Designing a minibinder against RecO

How can a small protein cover exposed, oily side chains while also satisfying the polar groups around them? That is the problem at this largely helical site on the DNA repair protein RecO from Elusimicrobiota, where phenylalanines and leucines lie among lysines, serines and asparagines. All structures here are computed, and each mutation's effect is judged from a prediction of the interface rather than measured.

The target sequence: MYYQIKALVLNSSQSSESDKHVTLYTYQWGKVKAVVPSAKKIAAKLNAATEPLTESELMVFQNHQSVRPKVTGAQIINNNSKIKTDFKRNLYALYACEVCDKLAPFNFENSDKYELLARVWEVLADCKFPQRAVVAFVLRFLKLSGYGFADYLKNNASLDKNTELLIRKLSNCRGEDVDNIGDIDDNKIWLYVETYLTNYVKRPSVGVFLKKINLT

The starting binder: DDDDDDDDDDDDDDDDDDDDDDDEDDKRALIRFVRSYTSVFNILMRRGPMSPEQRRILKIILEVLAEMLEDYDDEEARPLRKQLRKLLRRLR

In silico complex, binder last:
Amino acid sequence: MYYQIKALVLNSSQSSESDKHVTLYTYQWGKVKAVVPSAKKIAAKLNAATEPLTESELMVFQNHQSVRPKVTGAQIINNNSKIKTDFKRNLYALYACEVCDKLAPFNFENSDKYELLARVWEVLADCKFPQRAVVAFVLRFLKLSGYGFADYLKNNASLDKNTELLIRKLSNCRGEDVDNIGDIDDNKIWLYVETYLTNYVKRPSVGVFLKKINLT
Amino acid sequence: DDDDDDDDDDDDDDDDDDDDDDDEDDKRALIRFVRSYTSVFNILMRRGPMSPEQRRILKIILEVLAEMLEDYDDEEARPLRKQLRKLLRRLR
């Protein structure tokens, strides 16, 4: 059967001479792994539309016997070129991709998670404080995954009152509004939120590069 | 249209390598990042000159990737190390 889906490309992998495999967060089906064929004359168009950090409308073929849908057509909805060409913002966007990939179950539809991830990519293109935008994304994605702030307090009773209020404010803040919060200790908040995230998932590997860039 | 190879790999391998595969998982993630960033670099070079700040950040990223790849000397890592060194020379 052929299906038309909206997809956010989280990552890709390809060994030499083989088809490309992509992890997608899809509007209709949640997280899905798909195959992008390399041997067809439309392969260049399919490769461009399935590049990480791209939002695309995909035509996929799947039958009951196949584990993974096969991409047969694509149209780019949003290339997100601004975050692809700014290397620091690119890393923050890839961090959000890893969080989504680690937290989201396969084949579990959640349009709120889809819209949140698409939105943070748009916010990261132009926002004043990209670190803070990712913090807000992580808190809201955890909340949509059932790990809201009440569970955070249960797991971290020693949190000071000012930090608690900031985290609560960020967890309810829309991504485009994070620049309006004013001056806060973004590094302190990042440390708390990343530590909280590691109660549920392995620390995102992109964090290594963010740390090294900030130290050098 | 689908191959039976996917059924052989996906279900059984989740549990068997957790204790010993930290270095192999790190290598695989590293190779994915190297391939991703060389692709981004090629896109940017087609678009024209970078700002001095973007050039500096990209140089740091490529230097970190090259350092991390030095721990590996196999047929996957060796050509990527050469490619990264070549790209770093173009950024000087």
């Amino acid at each position: 059967m052929y299906y038309q889906i909206k997809a956010l490309v989280l990552n890709s992998s390809q060994s030499s001479e083989s088809d490309k495999h992509v992890t997608l967060y899809t509007y209709q089906w949640g997280k899905v792994k798909a195959v992008v064929p390399s041997a067809k004359k439309i392969a260049a168009k399919l490769n461009a539309a399935t590049e990480p950090l791209t939002e695309s409308e995909l035509m996929v073929f799947q039958n009951h016997q196949s584990v993974r849908p096969k991409v047969t057509g694509a149209q780019i909805i949003n290339n997100n070129s601004k975050i692809k060409t700014d290397f620091k913002r690119n890393l923050y966007a890839l961090y959000a991709c890893e969080v989504c990939d680690k937290l989201a179950p396969f084949n579990f539809e959640n349009s709120d998670k889809y819209e949140l991830l698409a939105r943070v990519w748009e916010v990261l293109a132009d926002c004043k404080f990209p670190q803070r935008a990712v913090v807000a994304f992580v808190l809201r994605f955890l909340k949509l995954s059932g790990y809201g702030f009440a569970d955070y307090l249960k797991n971290n009773a020693s949190l000071d009152k000012n930090t608690e209020l900031l985290i609560r404010k960020l967890s309810n803040c829309r991504g485009e509004d994070v620049d309006n919060i004013g001056d806060i200790d973004d590094n302190k908040i990042w440390l708390y939120v990343e530590t909280y995230l590691t109660n549920y998932v392995k620390r995102p590997s992109v964090g290594v590069f963010l740390k090294k860039i900030n130290l050098t | 249209d689908d191959d039976d190879d996917d059924d052989d790999d996906d279900d059984d391998d989740d549990d068997d390598d957790d204790d010993d595969d930290d270095d192999e998982d790190d290598k695989r993630a590293l190779i994915r990042f190297v391939r991703s960033y060389t692709s981004v670099f090629n896109i940017l070079m087609r678009r024209g000159p970078m700002s001095p700040e973007q050039r500096r950040i990209l140089k740091i990223i490529l230097e970190v990737l090259a350092e991390m790849l030095e721990d590996y000397d196999d047929e996957e890592a060796r050509p990527l190390r050469k490619q990264l060194r070549k790209l770093l020379r173009r950024l000087r």

The binder starts with its second and third helices against the site. Its Y37, V40, L44, Q54, I57, L58 and I61 gather around target F87, while its F33, V64, L65 and M68 meet target F209.

Is the Q54V/I61L variant worth synthesizing for tighter binding? No, it is predicted to bind far worse. Both original residues, in the binder's third helix, rest against target F87, and I61 also reaches target L91. The variant cannot be placed reliably, so its contacts cannot show which mutation is responsible.

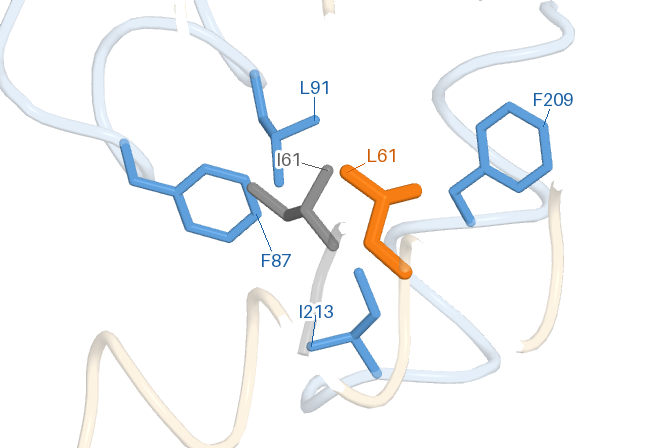
Binder mutation I61L is shown near target F87, L91, F209 and I213, with the old side chain gray, the new one orange and target residues blue. Here and below, any dashes link polar atoms that lie close in one sampled model; the text follows the consensus of the predictions, so the two can differ.

In the model, does I43M/M50L tighten or loosen the complex? Neither; it is about unchanged. In the second helix, methionine at 43 trades a glancing contact with target E51 for packing against target K84, while loop position 50 lets go of target F87. Gain and loss may cancel, and the starting design stays.

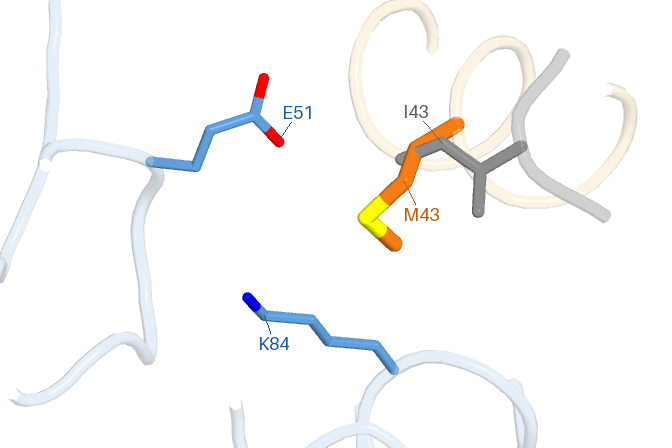
Binder mutation I43M is shown with target E51 and K84.

What is the verdict on Y37V/L44F/I61L? Neutral, by prediction, so it is not kept. Valine cannot make the tyrosine's hydrogen bond to target N90, but phenylalanine still covers target T85 and F87, and L61 in the repositioned binder reaches target F87, F209 and I213. Since I61L is tolerated here, suspicion for the earlier loss falls on Q54V.

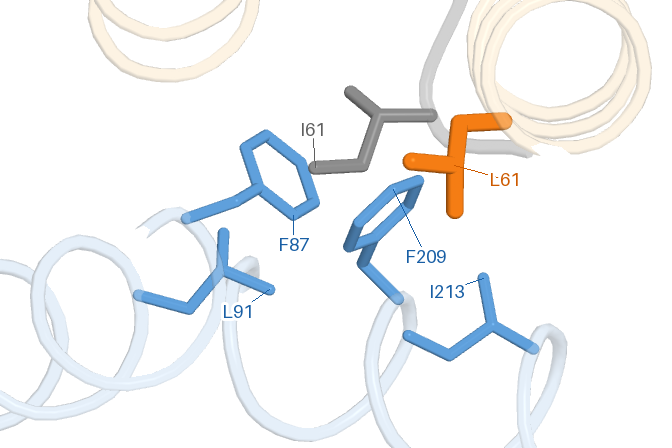
Binder mutation I61L is shown among target F87, L91, F209 and I213.

How does R47G/Q54K fare against the best design so far? About equally in the model, and it is set aside. Binder position 47 only grazes target T85 either way. Lysine at 54, long and flexible like glutamine, still lies against target F87 as the binder resettles.

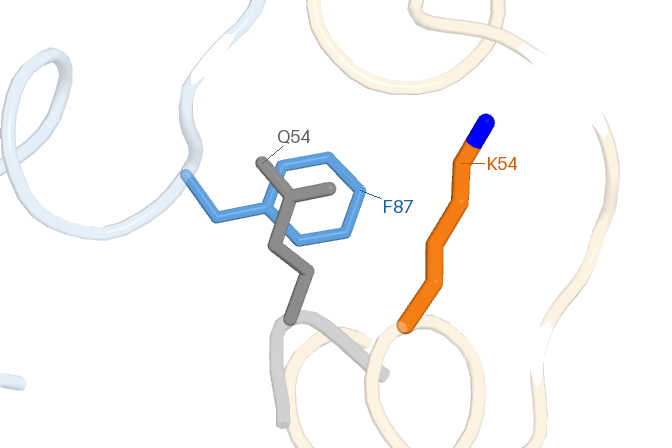
Q54K is shown beside target F87, with the old binder laid onto the new pose.

Would Q54Y/L58W help or hurt the interaction? It is predicted to hurt. Two third-helix residues that touch target F87 become bulky aromatics, and no dependable binding arrangement emerges. Crowding is a possible cause.

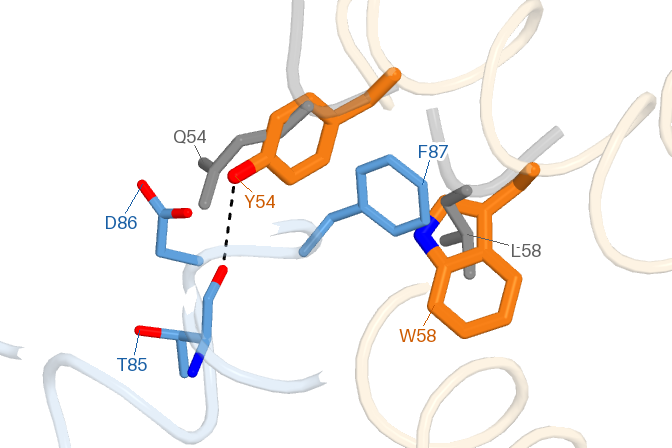
Binder mutations Q54Y/L58W are shown with target T85, D86 and F87.

Is binding preserved, improved or reduced following Q54Y/I57R? Predicted binding is reduced. Both binder positions originally contact target F87, and the variant's placement is again uncertain. A charge replacing the oily I57 may be costly, but Q54Y, shared with the previous variant, could account for both losses.

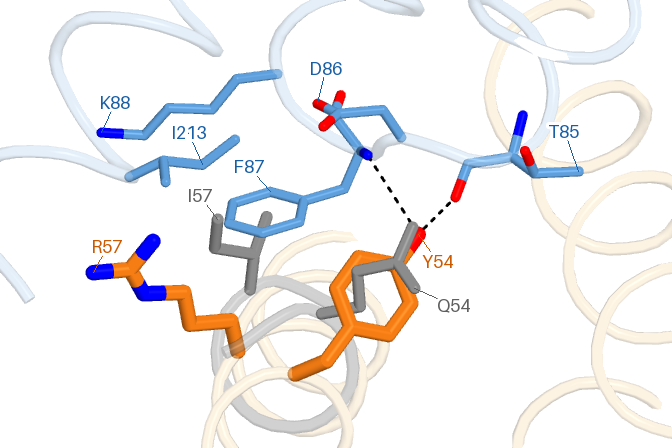
Binder mutations Q54Y/I57R are shown near target F87, K88 and I213.

Is D22R/F33L worth making for tighter binding? Yes, it is predicted to bind far better, and it becomes the best design so far. In the second helix, F33 touches target V206 and F209, whereas leucine keeps only F209. Binder position 22, previously free, just brushes target K202 as arginine. The binder moves, gaining hydrogen bonds from its D26 and S36 to target S205 and N90 respectively, and laying its R32 against target N11. The smaller leucine may let the helix seat better, though neither mutation is tested alone.

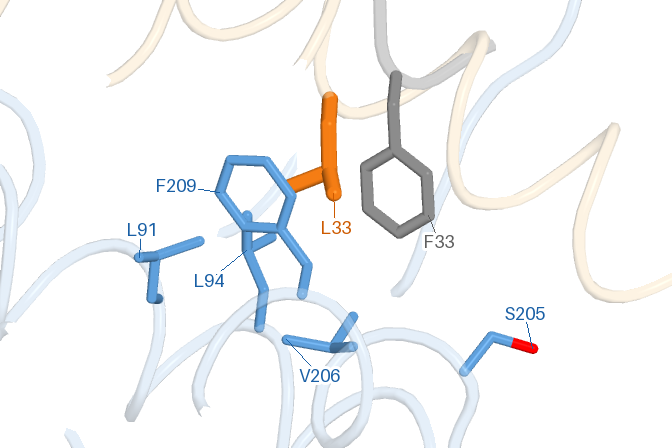
Binder mutation F33L is shown with target L91, L94, S205, V206 and F209.

Does D2S/Y37F/L65Y tighten or loosen the modelled complex? It loosens it greatly. Without its hydroxyl, binder residue 37 loses hydrogen bonds to target N90 and the F87 backbone, retaining only packing against F87. Tyrosine at 65, in the third helix, still meets target F209, but the binder shifts and its L33 leaves that ring. Binder position 2 stays out of contact, so the other two mutations are likelier causes.

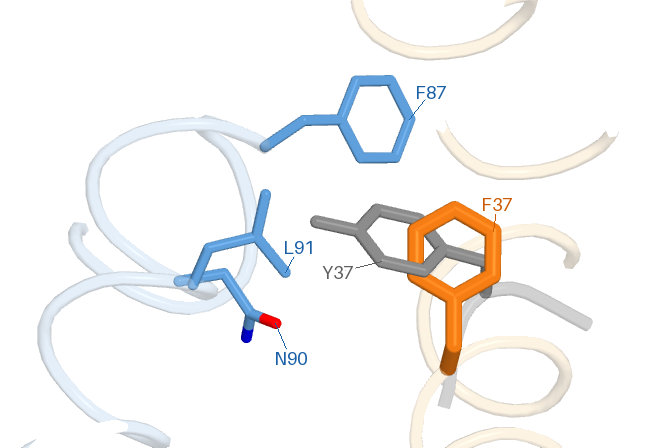
Binder mutation Y37F is shown with target F87, N90 and L91.

And the verdict on D4S/D8V? Neutral in the prediction, and not retained. Both positions lie in the binder's acidic N-terminal stretch and make no lasting contact with the target before or after.

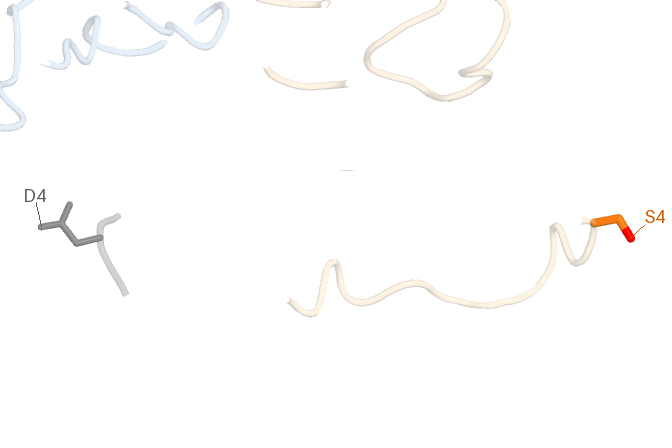
D4S is shown with the old binder laid onto the new pose and no target residue near enough to draw.

How does D5S/R35V compare with the best design so far? It is predicted to fare worse. Binder R35, in the second helix, donates a hydrogen bond to the backbone of target Q14, which valine's short, nonpolar side chain cannot do. That probably explains the loss, since binder position 5 holds no contact either way.

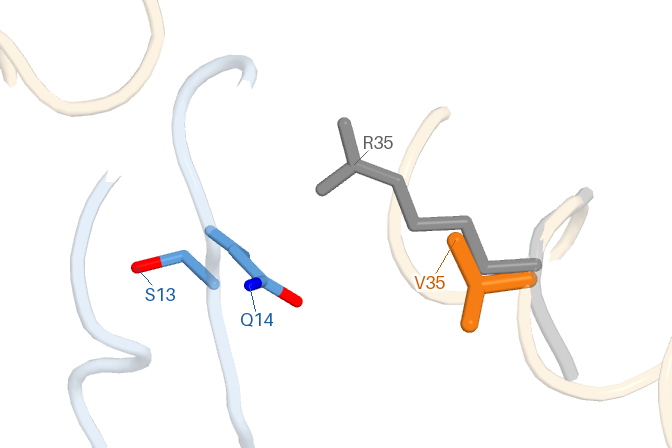
Binder mutation R35V is shown with target S13 and Q14.

Would D7G/L65H help or hurt? It hurts badly in the model. Binder loop position 7 remains unengaged. Histidine at 65 still touches target F209, but the binder moves and loses its hydrogen bonds to target S205 and Q14. Together with the L65Y variant, this suggests that a polar ring is a poor substitute for leucine on this oily patch.

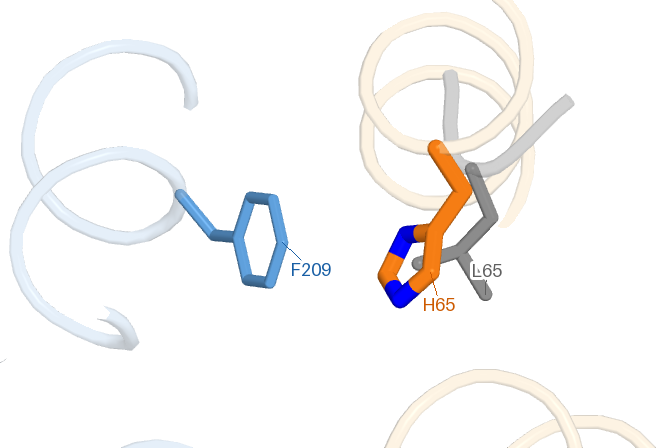
Binder mutation L65H is shown beside target F209.

Does D25V/D26L/R32F preserve, improve or reduce binding? It sharply reduces predicted binding. In the second helix, D25 forms a salt bridge with target K202, while D26 pairs with target R203 and hydrogen-bonds to target S205. Their oily replacements merely skim S205. Phenylalanine at 32 exchanges target N11 for target P52 and L94, which apparently cannot repay the lost polar contacts.

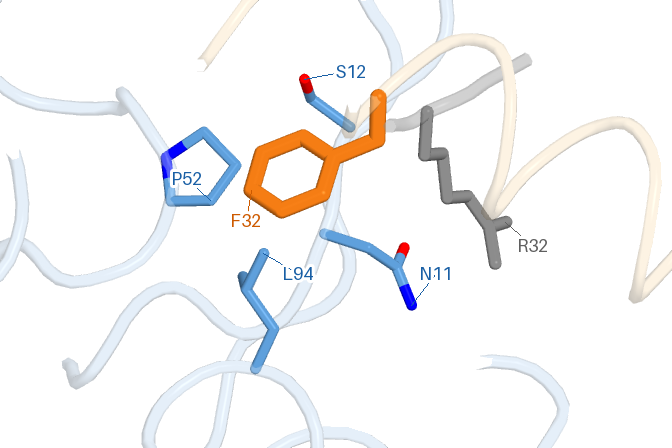
Binder mutation R32F is shown with target N11, S12, P52 and L94.

Is Y37F/S39G worth synthesizing for a tighter complex? Probably not; predicted binding looks unchanged. Binder F37 gives up the tyrosine's hydrogen bonds but this time stays against target F87, N90 and L91, while binder position 39 has no stable contact. The ring may therefore matter more than the hydroxyl, which points to L65Y in the D2S/Y37F/L65Y loss.

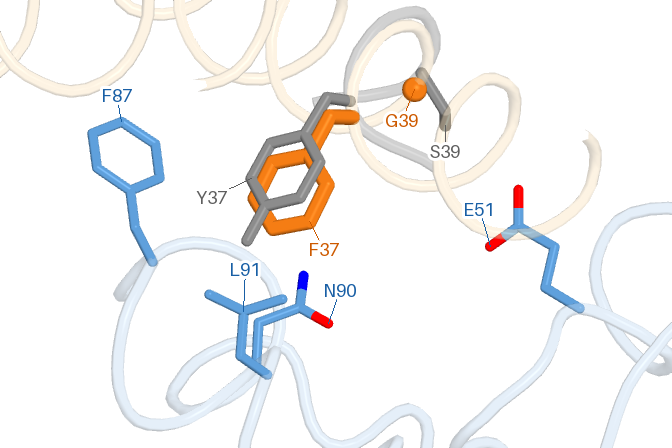
Binder mutations Y37F/S39G are shown with target E51, F87, N90 and L91.

In the model, does Y37H/I43L/L58M tighten or loosen the complex? It loosens it. Histidine at 37 keeps target L91 but loses target F87 and N90. Binder L43 settles against target T85, and binder M58 still contacts target F87. The smaller, more polar ring is a plausible cause, though unproven, since valine at 37 is tolerated in an earlier combination.

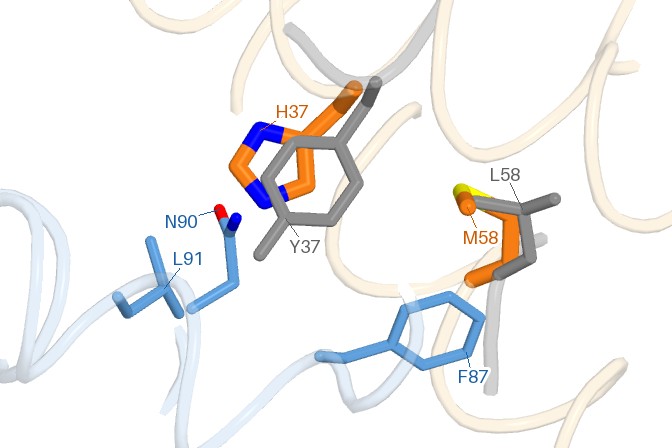
Binder mutations Y37H/L58M are shown with target F87, N90 and L91.

What is the verdict on D1E/E67D? Predicted to be neutral, so it is left behind. Both mutations conserve charge. The binder's first residue stays free, and shortening its E67 in the third helix removes only a faint contact with target K212.

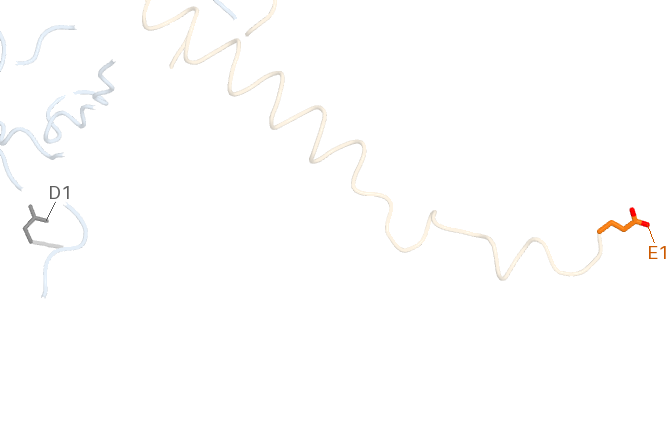
D1E is shown with the old binder superimposed on the new pose and no target residue within drawing range.

How does D1H/Q54T fare beside the best design so far? Far worse, by prediction. Binder position 1 again finds no partner. Threonine at 54 still touches target F87, but the binder slips, breaking the links from its D25, Y37 and L44 to target K202, N90 (the hydrogen bond) and T85 respectively. Like valine, threonine is short and branches near the backbone, which may suit this helical position poorly.

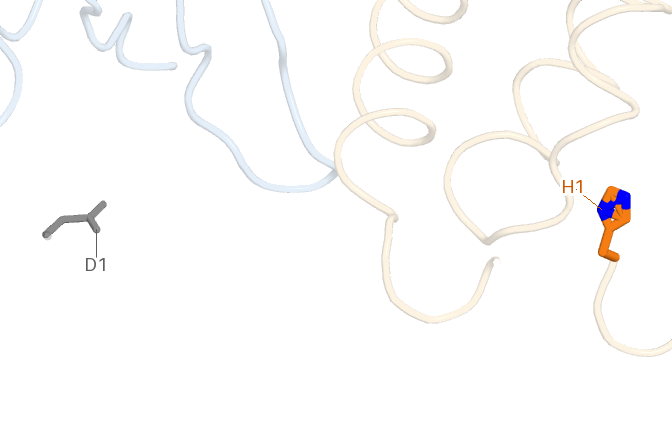
D1H is shown with the old binder laid onto the new pose and no target residue close enough to appear.

Would D16E/I57H help or hurt the interaction? It is predicted to help, and both mutations join the best design so far. Histidine at 57 keeps the isoleucine's contact with target F87 and adds packing against target L215, plus a hydrogen bond to that residue's backbone. A ring that can both pack and hydrogen-bond is the likely source of the gain, as binder loop position 16 stays off the target.

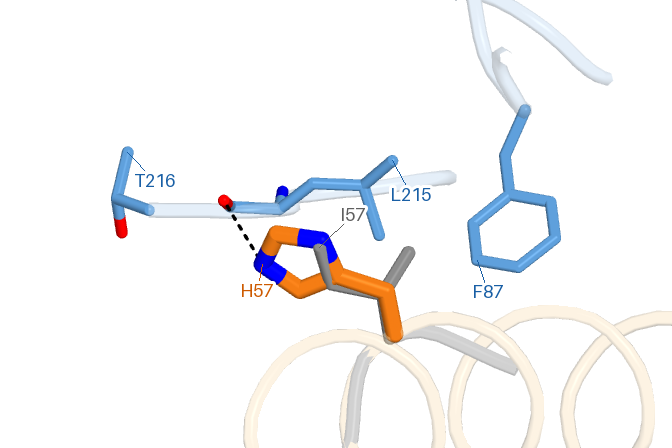
Binder mutation I57H is shown with target F87, L215 and T216.

Is binding preserved, improved or reduced following D8E/A29F/S36H? Predicted binding is improved, and all three are kept. In the second helix, A29 scarcely reaches target S205, whereas phenylalanine spreads over target S205, V206 and F209. Histidine at 36 keeps the hydrogen bond to target N90 and adds packing there, while binder position 8 remains free. The added coverage seems to outweigh losing binder D26's bonds to target R203 and S205, though the credit cannot be divided.

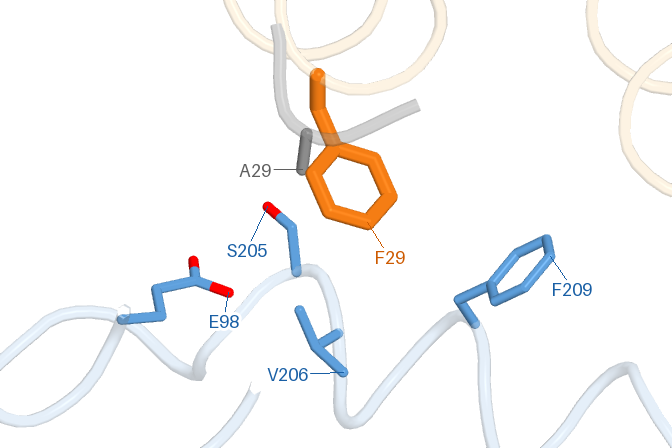
Binder mutation A29F is shown with target E98, S205, V206 and F209.

The best design overall carries D8E/D16E/D22R/A29F/F33L/S36H/I57H. Its interface is modelled with confidence, and it is predicted to bind far better than the start.

Its sequence: DDDDDDDEDDDDDDDEDDDDDRDEDDKRFLIRLVRHYTSVFNILMRRGPMSPEQRRHLKIILEVLAEMLEDYDDEEARPLRKQLRKLLRRLR

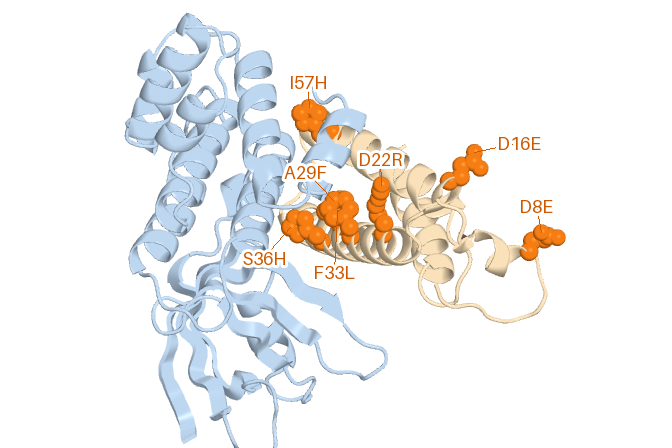
The whole final complex is shown with the target pale blue, the binder pale orange and side chains that differ from the start as orange spheres.

The predictions favor a binder that surrounds two target phenylalanines. Target F209 takes hydrophobic side chains from binder F29, L33, I61, V64, L65 and M68. Target F87 is covered by binder V40, L44 and L58, with tyrosine or phenylalanine at 37 and a long, flexible polar residue such as glutamine at 54. Around these patches, the favored designs have histidines at binder positions 36 and 57 facing target N90 and L215, and they retain arginine at 35 and acids at 25 and 26.

The predictions argue against polar rings at binder position 65, valine, threonine or tyrosine at 54, and oily replacements for the charged residues at 25, 26, 32 and 35. Each of these preferences is inferred from mutations made in combination.